# Shaping an antibody Fv against an acyl carrier protein

The target is the acyl carrier protein of Syntrophus aciditrophicus: MTLEEKIIEIIVDQLEVTAEECVPEASFINDLGADSLDLAELLLEMEDTFDVEISTEDLKKIRKIQDVIDYLKVRNVTWD

The starting antibody Fv is: VH: QVQLQESGPGLVKPSQTLSLTCSFSGFSRSPENAIFGWIRQPSGKGLEWLAYIITVDNKFYNPSLKSRLTISKDTSKNQVSLKITSVTAADTAVYFCARIENHSFAYWGQGTLVTVSS VL: DIQMTQSTSSLSASVGDRVTITCRASQRIGTSLAWYQQKPGKAVKLLIYYTSRLQSGVPSRFSGSGSGTDYTLTISSLQQEDFATYFCQQSSGEQFTFGQGTKLEIK

Folding the sequences together gives this model.
């Protein structure tokens, strides 16, 4: 399972969406039906799963699926 | 383990401002991103959600009480605070703070009794 | 405003019984429904979140189900420590609303 596949798995489980809806440009709030609490909880789950810390400043920049992927890749997070 | 402890004045006179503090510990992750809420319970009655805070810029209040409530978070002190202005006897209750996970109050403090009385 | 109704305020049962506690929403709320246990002198404890997911550390005799407006907490074989007050809670729309509680008492 790739990093991107694991990220999508978490989003599908947490937001009750389909993997097909999880395209890179999909906005969590505008496209995937998340509210502010959903997004905050999702990002905390990413911190726990990938053993990273996401600063409050960086949280504000994460709005779509590609933003999560880019954030983790810059930090050399891997999944296997 | 996650621990939460409320601190309050015990007794407050009508028309005054009620100030509550919740001290938290046991988090393994960034506490500035952790989500906290306040709930109260009048004697012999049910639970009433008051507010929750995600970040300093992201706060939510019970609409029926919103004009009287202020929630804040100070992660340097590991504290969440709630103020309720212009209190009356109807504000007498046990006040709980809680950590929010999965749209639920996952961990609760023991509560602190606040009595509003002349 | 979404109202949560627990129509039974008190329920008597014996150790070993299967117990069902119900909760009804005034409108459809989806899956964001939680159940809590409250005992005097103890912290409130989350049992079930998202309708049917068991919180870590909660015994498997507790289960939750429901959809739309009708939700159920089930205790499959009641234990002595399960006598408490149980609350449901909805969290759709970035607000939280509790039911009024159901007290589970020794028969």
């Amino acid at each position: 399972m790739t990093l991107e596949e694991k990220i999508i798995e978490i989003i599908v489980d947490q937001l009750e969406v389909t993997a097909e809806e999880c395209v890179p440009e999909a906005s969590f709030i505008n496209d995937l039906g998340a509210d502010s609490l959903d997004l905050a909880e999702l990002l905390l789950e990413m911190e726990d799963t990938f053993d990273v810390e996401i600063s409050t400043e960086d949280l504000k920049k994460i709005r779509k699926i590609q933003d999560v992927i880019d954030y983790l890749k810059v930090r050399n997070v891997t999944w296997d | 383990q996650v621990q939460l402890q409320e601190s309050g004045p015990g007794l407050v006179k009508p028309s005054q401002t009620l100030s509550l503090t919740c001290s938290f510990s046991g988090f393994s992750r960034s506490p500035e991103n952790a989500i906290f809420g306040w709930i109260r319970q009048p004697s012999g009655k049910g639970l009433e959600w008051l507010a929750y805070i995600i970040t300093v810029d992201n706060k939510f209040y019970n609409p029926s009480l919103k004009s009287r409530l202020t929630i804040s978070k100070d992660t340097s002190k590991n504290q969440v605070s709630l103020k309720i202005t212009s209190v009356t006897a109807a504000d007498t209750a046990v006040y709980f703070c809680a950590r929010i996970e999965n749209h639920s109050f996952a961990y609760w403090g023991q509560g602190t009794l606040v009595t509003v009385s002349s | 405003d979404i109202q949560m109704t627990q129509s039974t305020s008190s329920l008597s049962a014996s150790v070993g019984d299967r117990v069902t506690i119900t909760c009804r929403a005034s409108q459809r709320i989806g899956t964001s429904l939680a159940w809590y246990q409250q005992k005097p002198g103890k912290a409130v404890k989350l049992l079930i979140y998202y309708t049917s997911r068991l919180q870590s550390g909660v015994p498997s005799r507790f289960s939750g189900s429901g959809s739309g407006t009708d939700y159920t907490l089930t205790i499959s074989s009641l234990q002595q420590e399960d006598f408490a007050t149980y609350f449901c809670q909805q969290s759709s729309g970035e607000q939280f609303t509790f039911g009024q509680g159901t007290k589970l008492e020794i028969k």

The site is largely helical and strongly acidic. A hydrophobic strip of Leu37, Ala40 and Leu44 runs among Asp35, Asp38, Glu41, Glu45, Glu47 and Asp48. It is flanked by Asp13, Gln14 and Glu16 and by the stretch from Asp51 to Leu59.

Antibody residues carry H: or L: for the heavy or light chain, and target residues have no prefix. Numbering is sequential along each chain. All structures and binding effects described here are computed, not measured.

## The heavy-chain loops and their surroundings

Round 1 changes H:asparagine 33 to lysine and H:histidine 103 to phenylalanine. The asparagine hydrogen-bonds to Thr56 and the Ile54 backbone, while the histidine rests on Leu37 and bonds to Asp38 and Glu41. Computed binding falls sharply, and no reliable pose emerges. Phenylalanine cannot replace the histidine's side-chain hydrogen bonds, though the longer lysine may also be at fault.

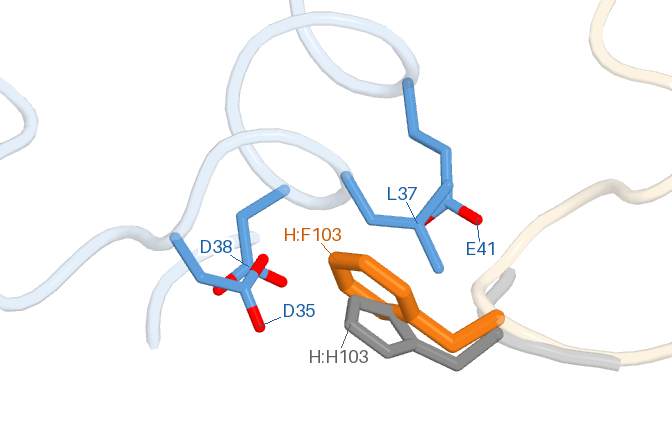
H:histidine 103 to phenylalanine is overlaid on the earlier pose, with the old side chain gray, the new one orange, and target Asp35, Leu37, Asp38 and Glu41 blue. Throughout, dashed lines are the polar contacts of just the one model drawn; the text follows the consensus of the predictions, so the two can differ.

Round 2 returns to the start and changes H:tyrosine 52 to proline and L:threonine 31 to isoleucine. The tyrosine lies against Leu37, and the threonine hydrogen-bonds to Glu16. The variant underperforms in silico. Proline makes no lasting contact and isoleucine touches Glu16 without bonding, so either loss could matter.

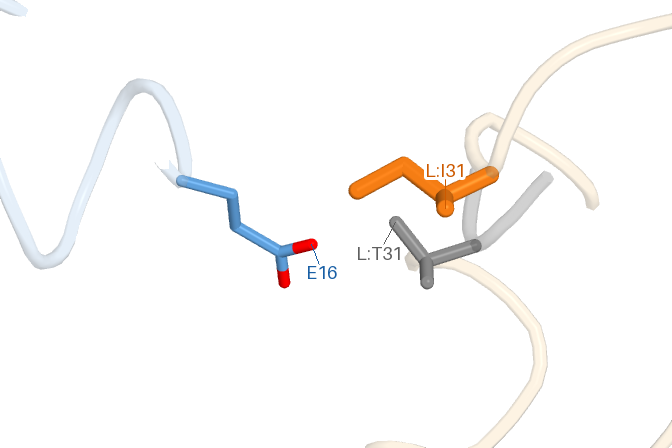
L:threonine 31 to isoleucine is shown beside Glu16.

Round 3 pairs L:threonine 31 to isoleucine, again at Glu16, with H:isoleucine 35 to tyrosine. H:Ile35 covers Leu37, Ala40 and Leu44. This design is expected to be a weaker binder. Its placement is uncertain, but tyrosine may be too bulky for the strip.

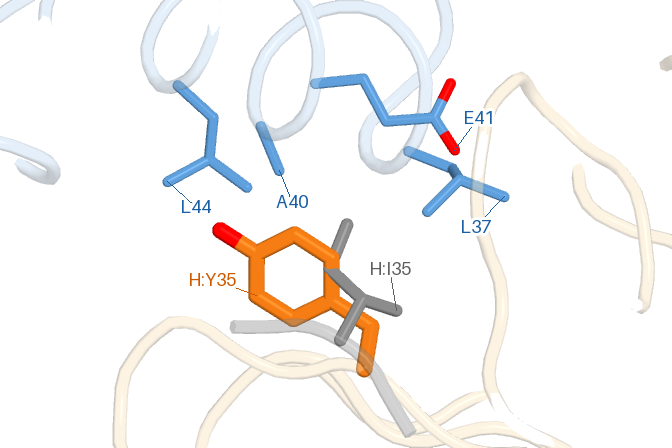
H:isoleucine 35 to tyrosine appears with Leu37, Ala40, Glu41 and Leu44.

Round 4 changes H:serine 30 and H:asparagine 102 to proline. The serine grazes Glu53, and the asparagine's backbone hydrogen-bonds to Glu41. Computed binding goes down steeply, with no dependable pose. Proline lacks an amide hydrogen and restricts the backbone, so it could break the Glu41 bond or distort either loop.

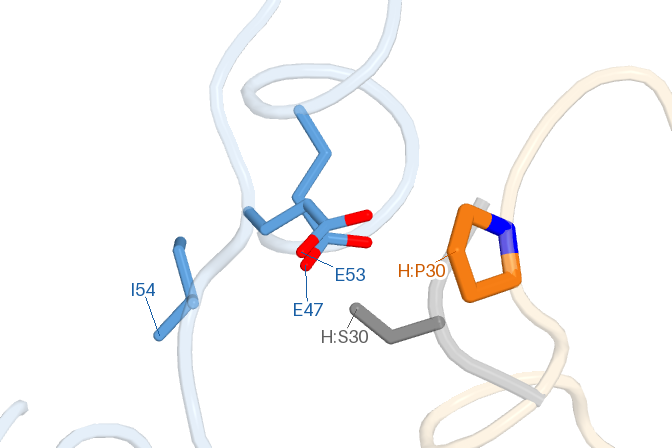
H:serine 30 to proline is drawn with Glu47, Glu53 and Ile54.

Round 5 changes H:arginine 29 to serine and H:isoleucine 54 to aspartate. The arginine forms salt bridges with Asp48 and Asp51, and the isoleucine sits on Ser36, Leu37 and Ala40. A much weaker binder is expected, and the complex cannot be modelled with confidence. Removing a positive charge and adding a negative one probably both suit this acidic surface poorly. The starting Fv remains the working design.

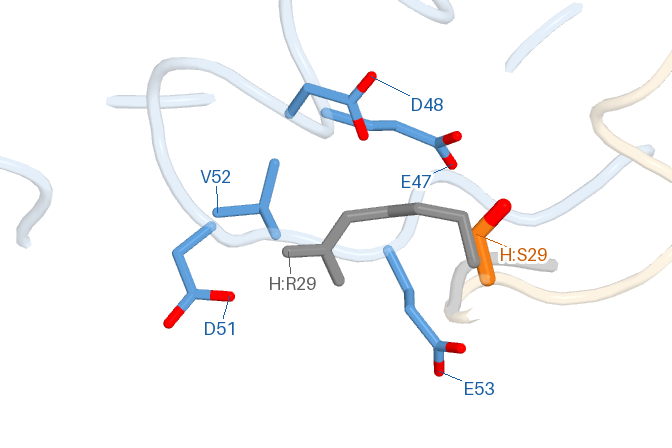
H:arginine 29 to serine is overlaid on the earlier pose near Glu47, Asp48 and Asp51.

## Around Asp35 and the hydrophobic strip

Round 6 changes H:tyrosine 52 to leucine and L:serine 91 to arginine. The tyrosine contacts Leu37, whereas the serine has no regular partner. The variant outperforms the start in silico and becomes the working design. L:Arg91 forms salt bridges with Asp35 and Asp38 and lies against Leu37, which H:Leu52 only brushes. The arginine's reach is the likelier cause, although the pair is tested only together.

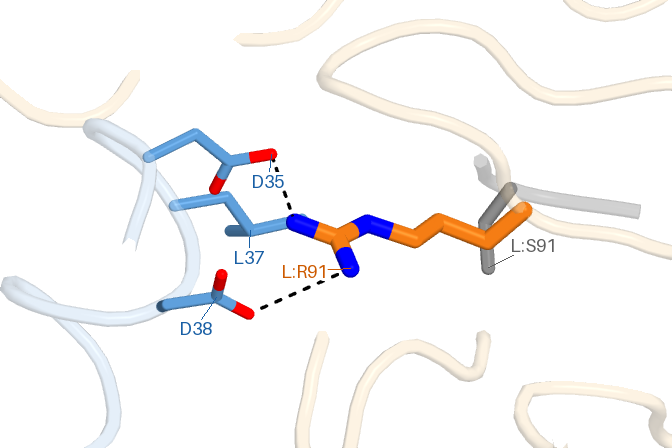
L:serine 91 to arginine is shown with Asp35, Leu37 and Asp38.

Round 7 changes that bridging residue, L:arginine 91, to tyrosine, and L:glycine 93, which skims Asp35 and Leu37, to glutamate. Computed binding holds about level, and neither substitution is kept. The tyrosine hydrogen-bonds to Asp35 and still meets Leu37, while the glutamate hardly engages. A large neutral donor can apparently stand in for the charge here.

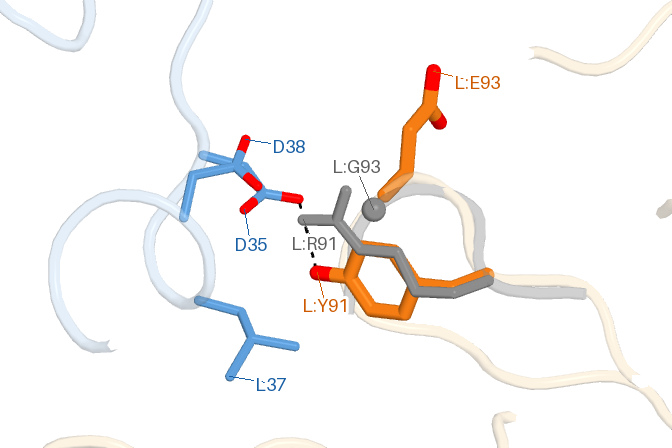
L:arginine 91 to tyrosine and L:glycine 93 to glutamate appear near Asp35, Leu37 and Asp38.

Round 8 changes H:glutamate 32 to alanine and H:asparagine 33 to isoleucine. In the working design, the glutamate hydrogen-bonds to Thr56, and the asparagine to Glu47 and the Ile54 backbone. The pair performs about the same in silico and is set aside. H:Ile33 nestles among Leu43, Leu44, Glu47, Ile54 and Leu59, so nonpolar contact may offset the lost hydrogen bonds.

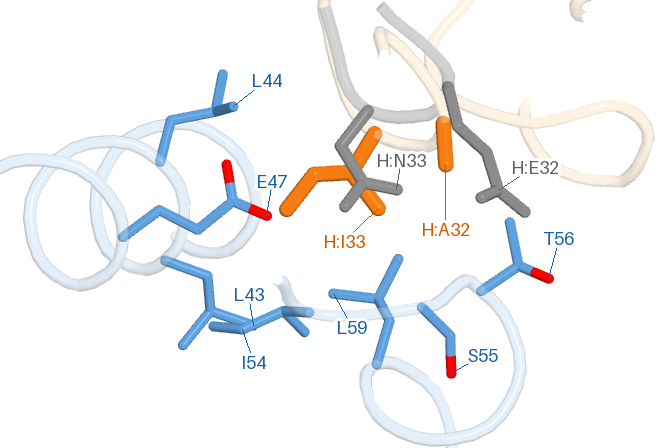
H:asparagine 33 to isoleucine and H:glutamate 32 to alanine are drawn with Leu43, Leu44, Glu47, Ile54, Thr56 and Leu59.

Round 9 changes H:phenylalanine 60 and L:arginine 91 to histidine. The former leans on Ser36, and the latter pairs with Asp35 and Asp38. Computed binding goes down. H:His60 hydrogen-bonds to Ser36, but L:His91 loses steady contact with the target. Unlike arginine or tyrosine, histidine may be too short to reach Asp35.

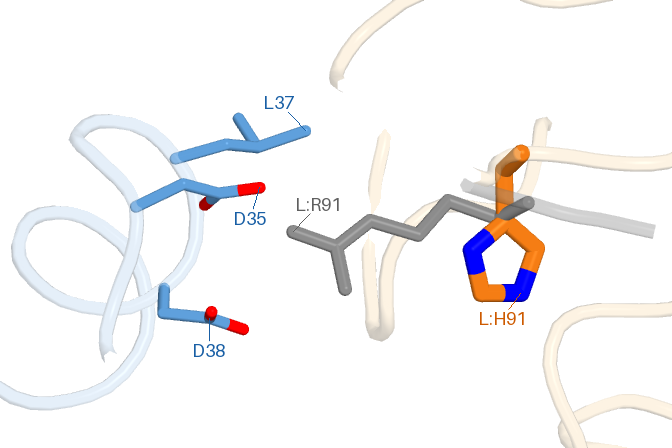
L:arginine 91 to histidine is shown with Asp35, Leu37 and Asp38.

Round 10 changes H:isoleucine 35, on the hydrophobic strip, to leucine, and L:glycine 93, at the fringe of Asp35 and Leu37, to glutamine. The result is expected to be a weaker binder. Leucine still covers the strip and also meets Glu41, while glutamine only grazes Asp35. These contacts do not explain the decline, though the loss of the H:Glu32 bond to Thr56 hints at a shifted fit.

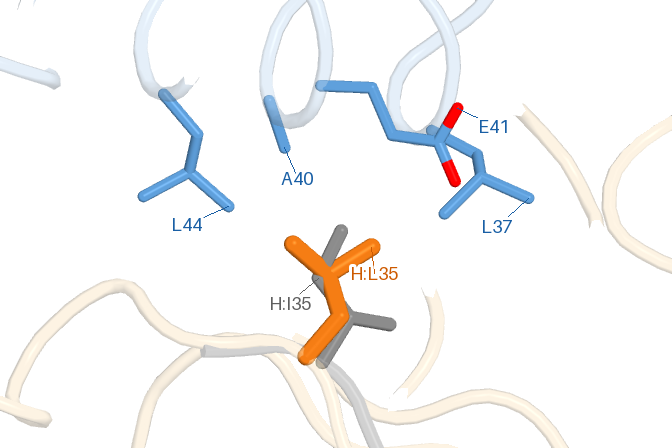
H:isoleucine 35 to leucine appears with Leu37, Ala40, Glu41 and Leu44.

## The flanks of the site

Round 11 changes H:arginine 29 to tyrosine and H:glutamate 101 to asparagine. The arginine pairs with Asp48 and Asp51, and the glutamate scarcely reaches Glu41. In silico, the variant underperforms. Tyrosine hydrogen-bonds to Asp51, and asparagine finds no stable partner. The missing salt bridges are the probable cost.

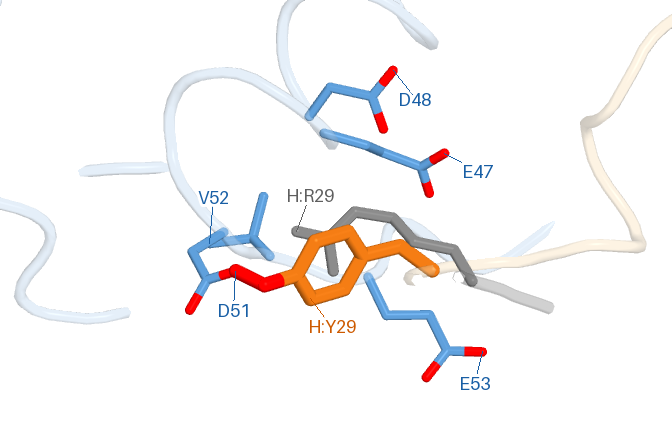
H:arginine 29 to tyrosine is drawn with Glu47, Asp48 and Asp51.

Round 12 changes L:tyrosine 50 to lysine and L:glycine 93 to serine. Both start with marginal contacts, the tyrosine at Gln14 and Glu41 and the glycine at Asp35 and Leu37. Computed binding is essentially unchanged, and the working design stands. Lysine only skims Asp13 and Gln14, and serine Asp35, suggesting that a positive charge adds little without a close partner.

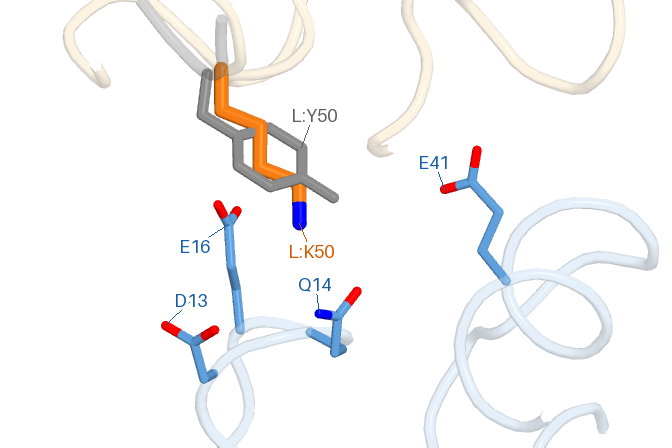
L:tyrosine 50 to lysine is shown with Asp13, Gln14, Glu16 and Glu41.

Round 13 changes L:threonine 31, the partner of Glu16, to alanine, and the lightly engaged L:tyrosine 50 to threonine. A binder of similar strength is expected, and neither substitution is adopted. Alanine retains only faint contact with Glu16, and L:Thr50 has none that lasts. The original side chains seem to contribute little.

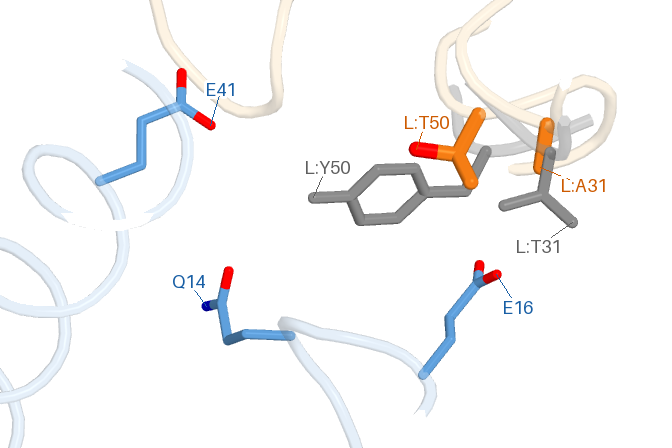
L:threonine 31 to alanine and L:tyrosine 50 to threonine appear with Gln14, Glu16 and Glu41.

Round 14 changes H:glutamate 101, near Glu41, to asparagine, and L:threonine 31, bonded to Glu16, to arginine. Computed binding goes up, and both enter the working design. L:Arg31 forms salt bridges with Asp13 and Glu16 and hydrogen-bonds to the backbone of Asp13 and Gln14. This network plausibly outweighs a lost salt bridge between H:Asp57 and Lys60. H:Asn101 remains peripheral, but removing a negative charge there may also help.

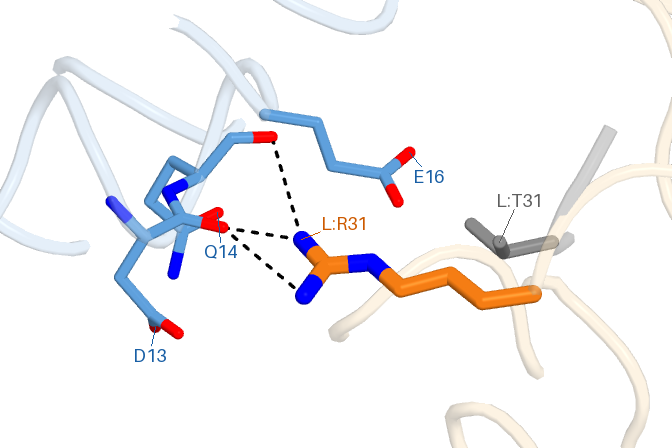
L:threonine 31 to arginine is drawn with Asp13, Gln14 and Glu16.

## The third heavy-chain loop and the light-chain rim

Round 15 changes H:asparagine 101 to arginine and L:glutamate 94 to aspartate. The asparagine brushes Glu41, while the glutamate hydrogen-bonds to Ser36 and sits close to the like-charged Asp35. This pair outperforms the working design in silico and is carried forward. H:Arg101 lies across Leu44 and forms salt bridges with Glu45 and Asp48, and the shorter L:Asp94 withdraws from the target. Added attraction and reduced repulsion may both contribute.

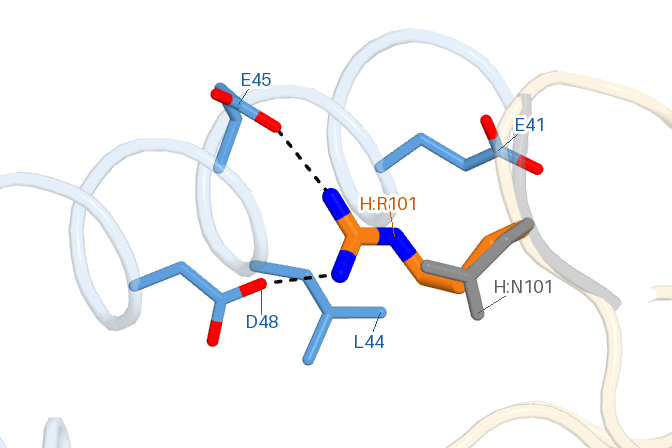
H:asparagine 101 to arginine is shown with Glu41, Leu44, Glu45 and Asp48.

Round 16 changes H:arginine 101, paired with Glu45 and Asp48, to glutamine, and L:arginine 53, paired with Asp13, to leucine. Computed binding drops a long way. Glutamine merely grazes Glu41 and leucine is disengaged, so the lost salt bridges are the likely cause, in unknown shares.

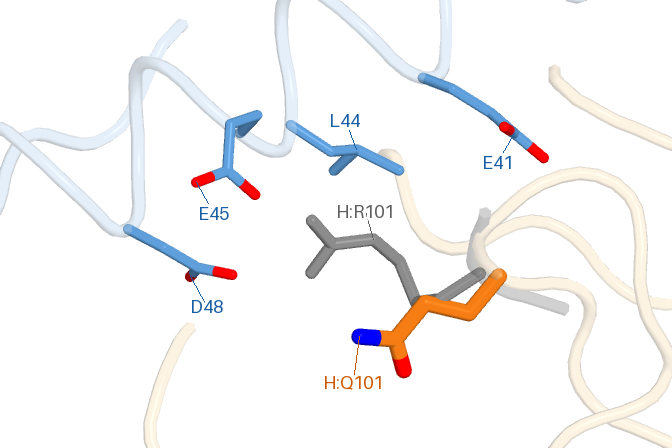
H:arginine 101 to glutamine appears with Glu41, Leu44, Glu45 and Asp48.

Round 17 changes H:arginine 101 to glutamate and L:arginine 31 to threonine, both starting residues. The first arginine holds Glu45 and Asp48, the second Asp13 and Glu16. The variant is expected to be a far weaker binder. Threonine bonds to Glu16 again, but neither position keeps its salt bridges, and glutamate probably repels the acidic helix.

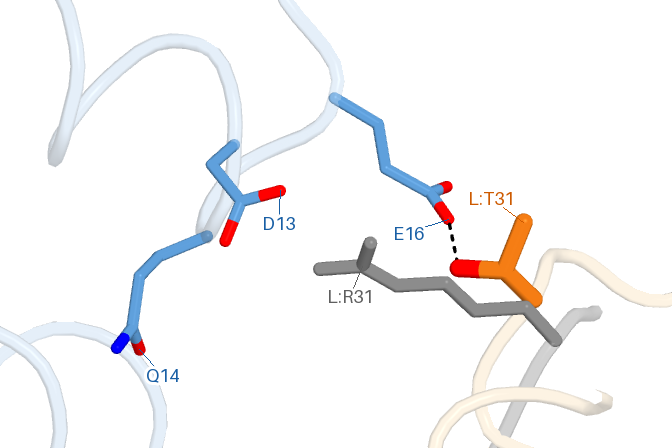
L:arginine 31 to threonine is drawn with Asp13, Gln14 and Glu16.

## The whole interface

The best design overall comes from round 15: VH: QVQLQESGPGLVKPSQTLSLTCSFSGFSRSPENAIFGWIRQPSGKGLEWLALIITVDNKFYNPSLKSRLTISKDTSKNQVSLKITSVTAADTAVYFCARIRNHSFAYWGQGTLVTVSS VL: DIQMTQSTSSLSASVGDRVTITCRASQRIGRSLAWYQQKPGKAVKLLIYYTSRLQSGVPSRFSGSGSGTDYTLTISSLQQEDFATYFCQQRSGDQFTFGQGTKLEIK

It differs from the start by H:Leu52, H:Arg101, L:Arg31, L:Arg91 and L:Asp94. Its interface is modelled with confidence, and it is expected to be a much stronger binder than the starting Fv.

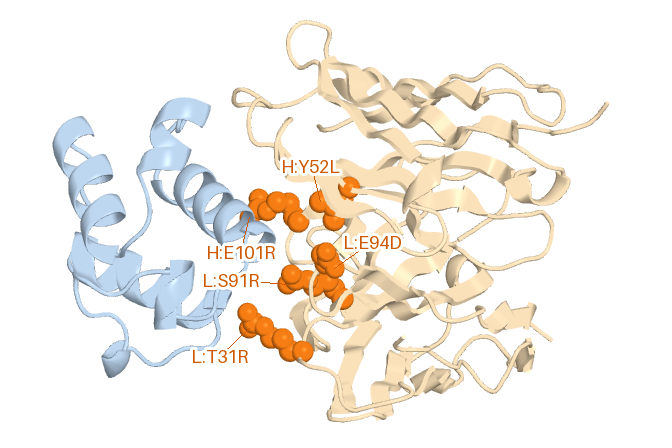
The final complex shows the target in pale blue and the antibody in pale orange, with substituted side chains as orange spheres.

The predictions favor a hydrophobic center ringed by long, positive side chains that reach particular carboxylates. Arginine suits H:29 for Asp48 and Asp51, H:101 for Glu45 and Asp48, L:31 for Asp13 and Glu16, and L:53 for Asp13. At L:91, either arginine or tyrosine reaches Asp35.

At the center, they favor keeping H:Ile35 and H:Ile54 on the hydrophobic strip, with H:Asn102 and H:His103 supplying hydrogen bonds to the Asp38 and Glu41 region. H:33 appears to accept asparagine or isoleucine.

Because every substitution comes paired with another, the cautions are inferences. The predictions disfavor prolines in the heavy-chain loops, a reshaped side chain at H:35, acidic residues facing the central helix, and replacements for salt-bridging arginines that fall short of their partners.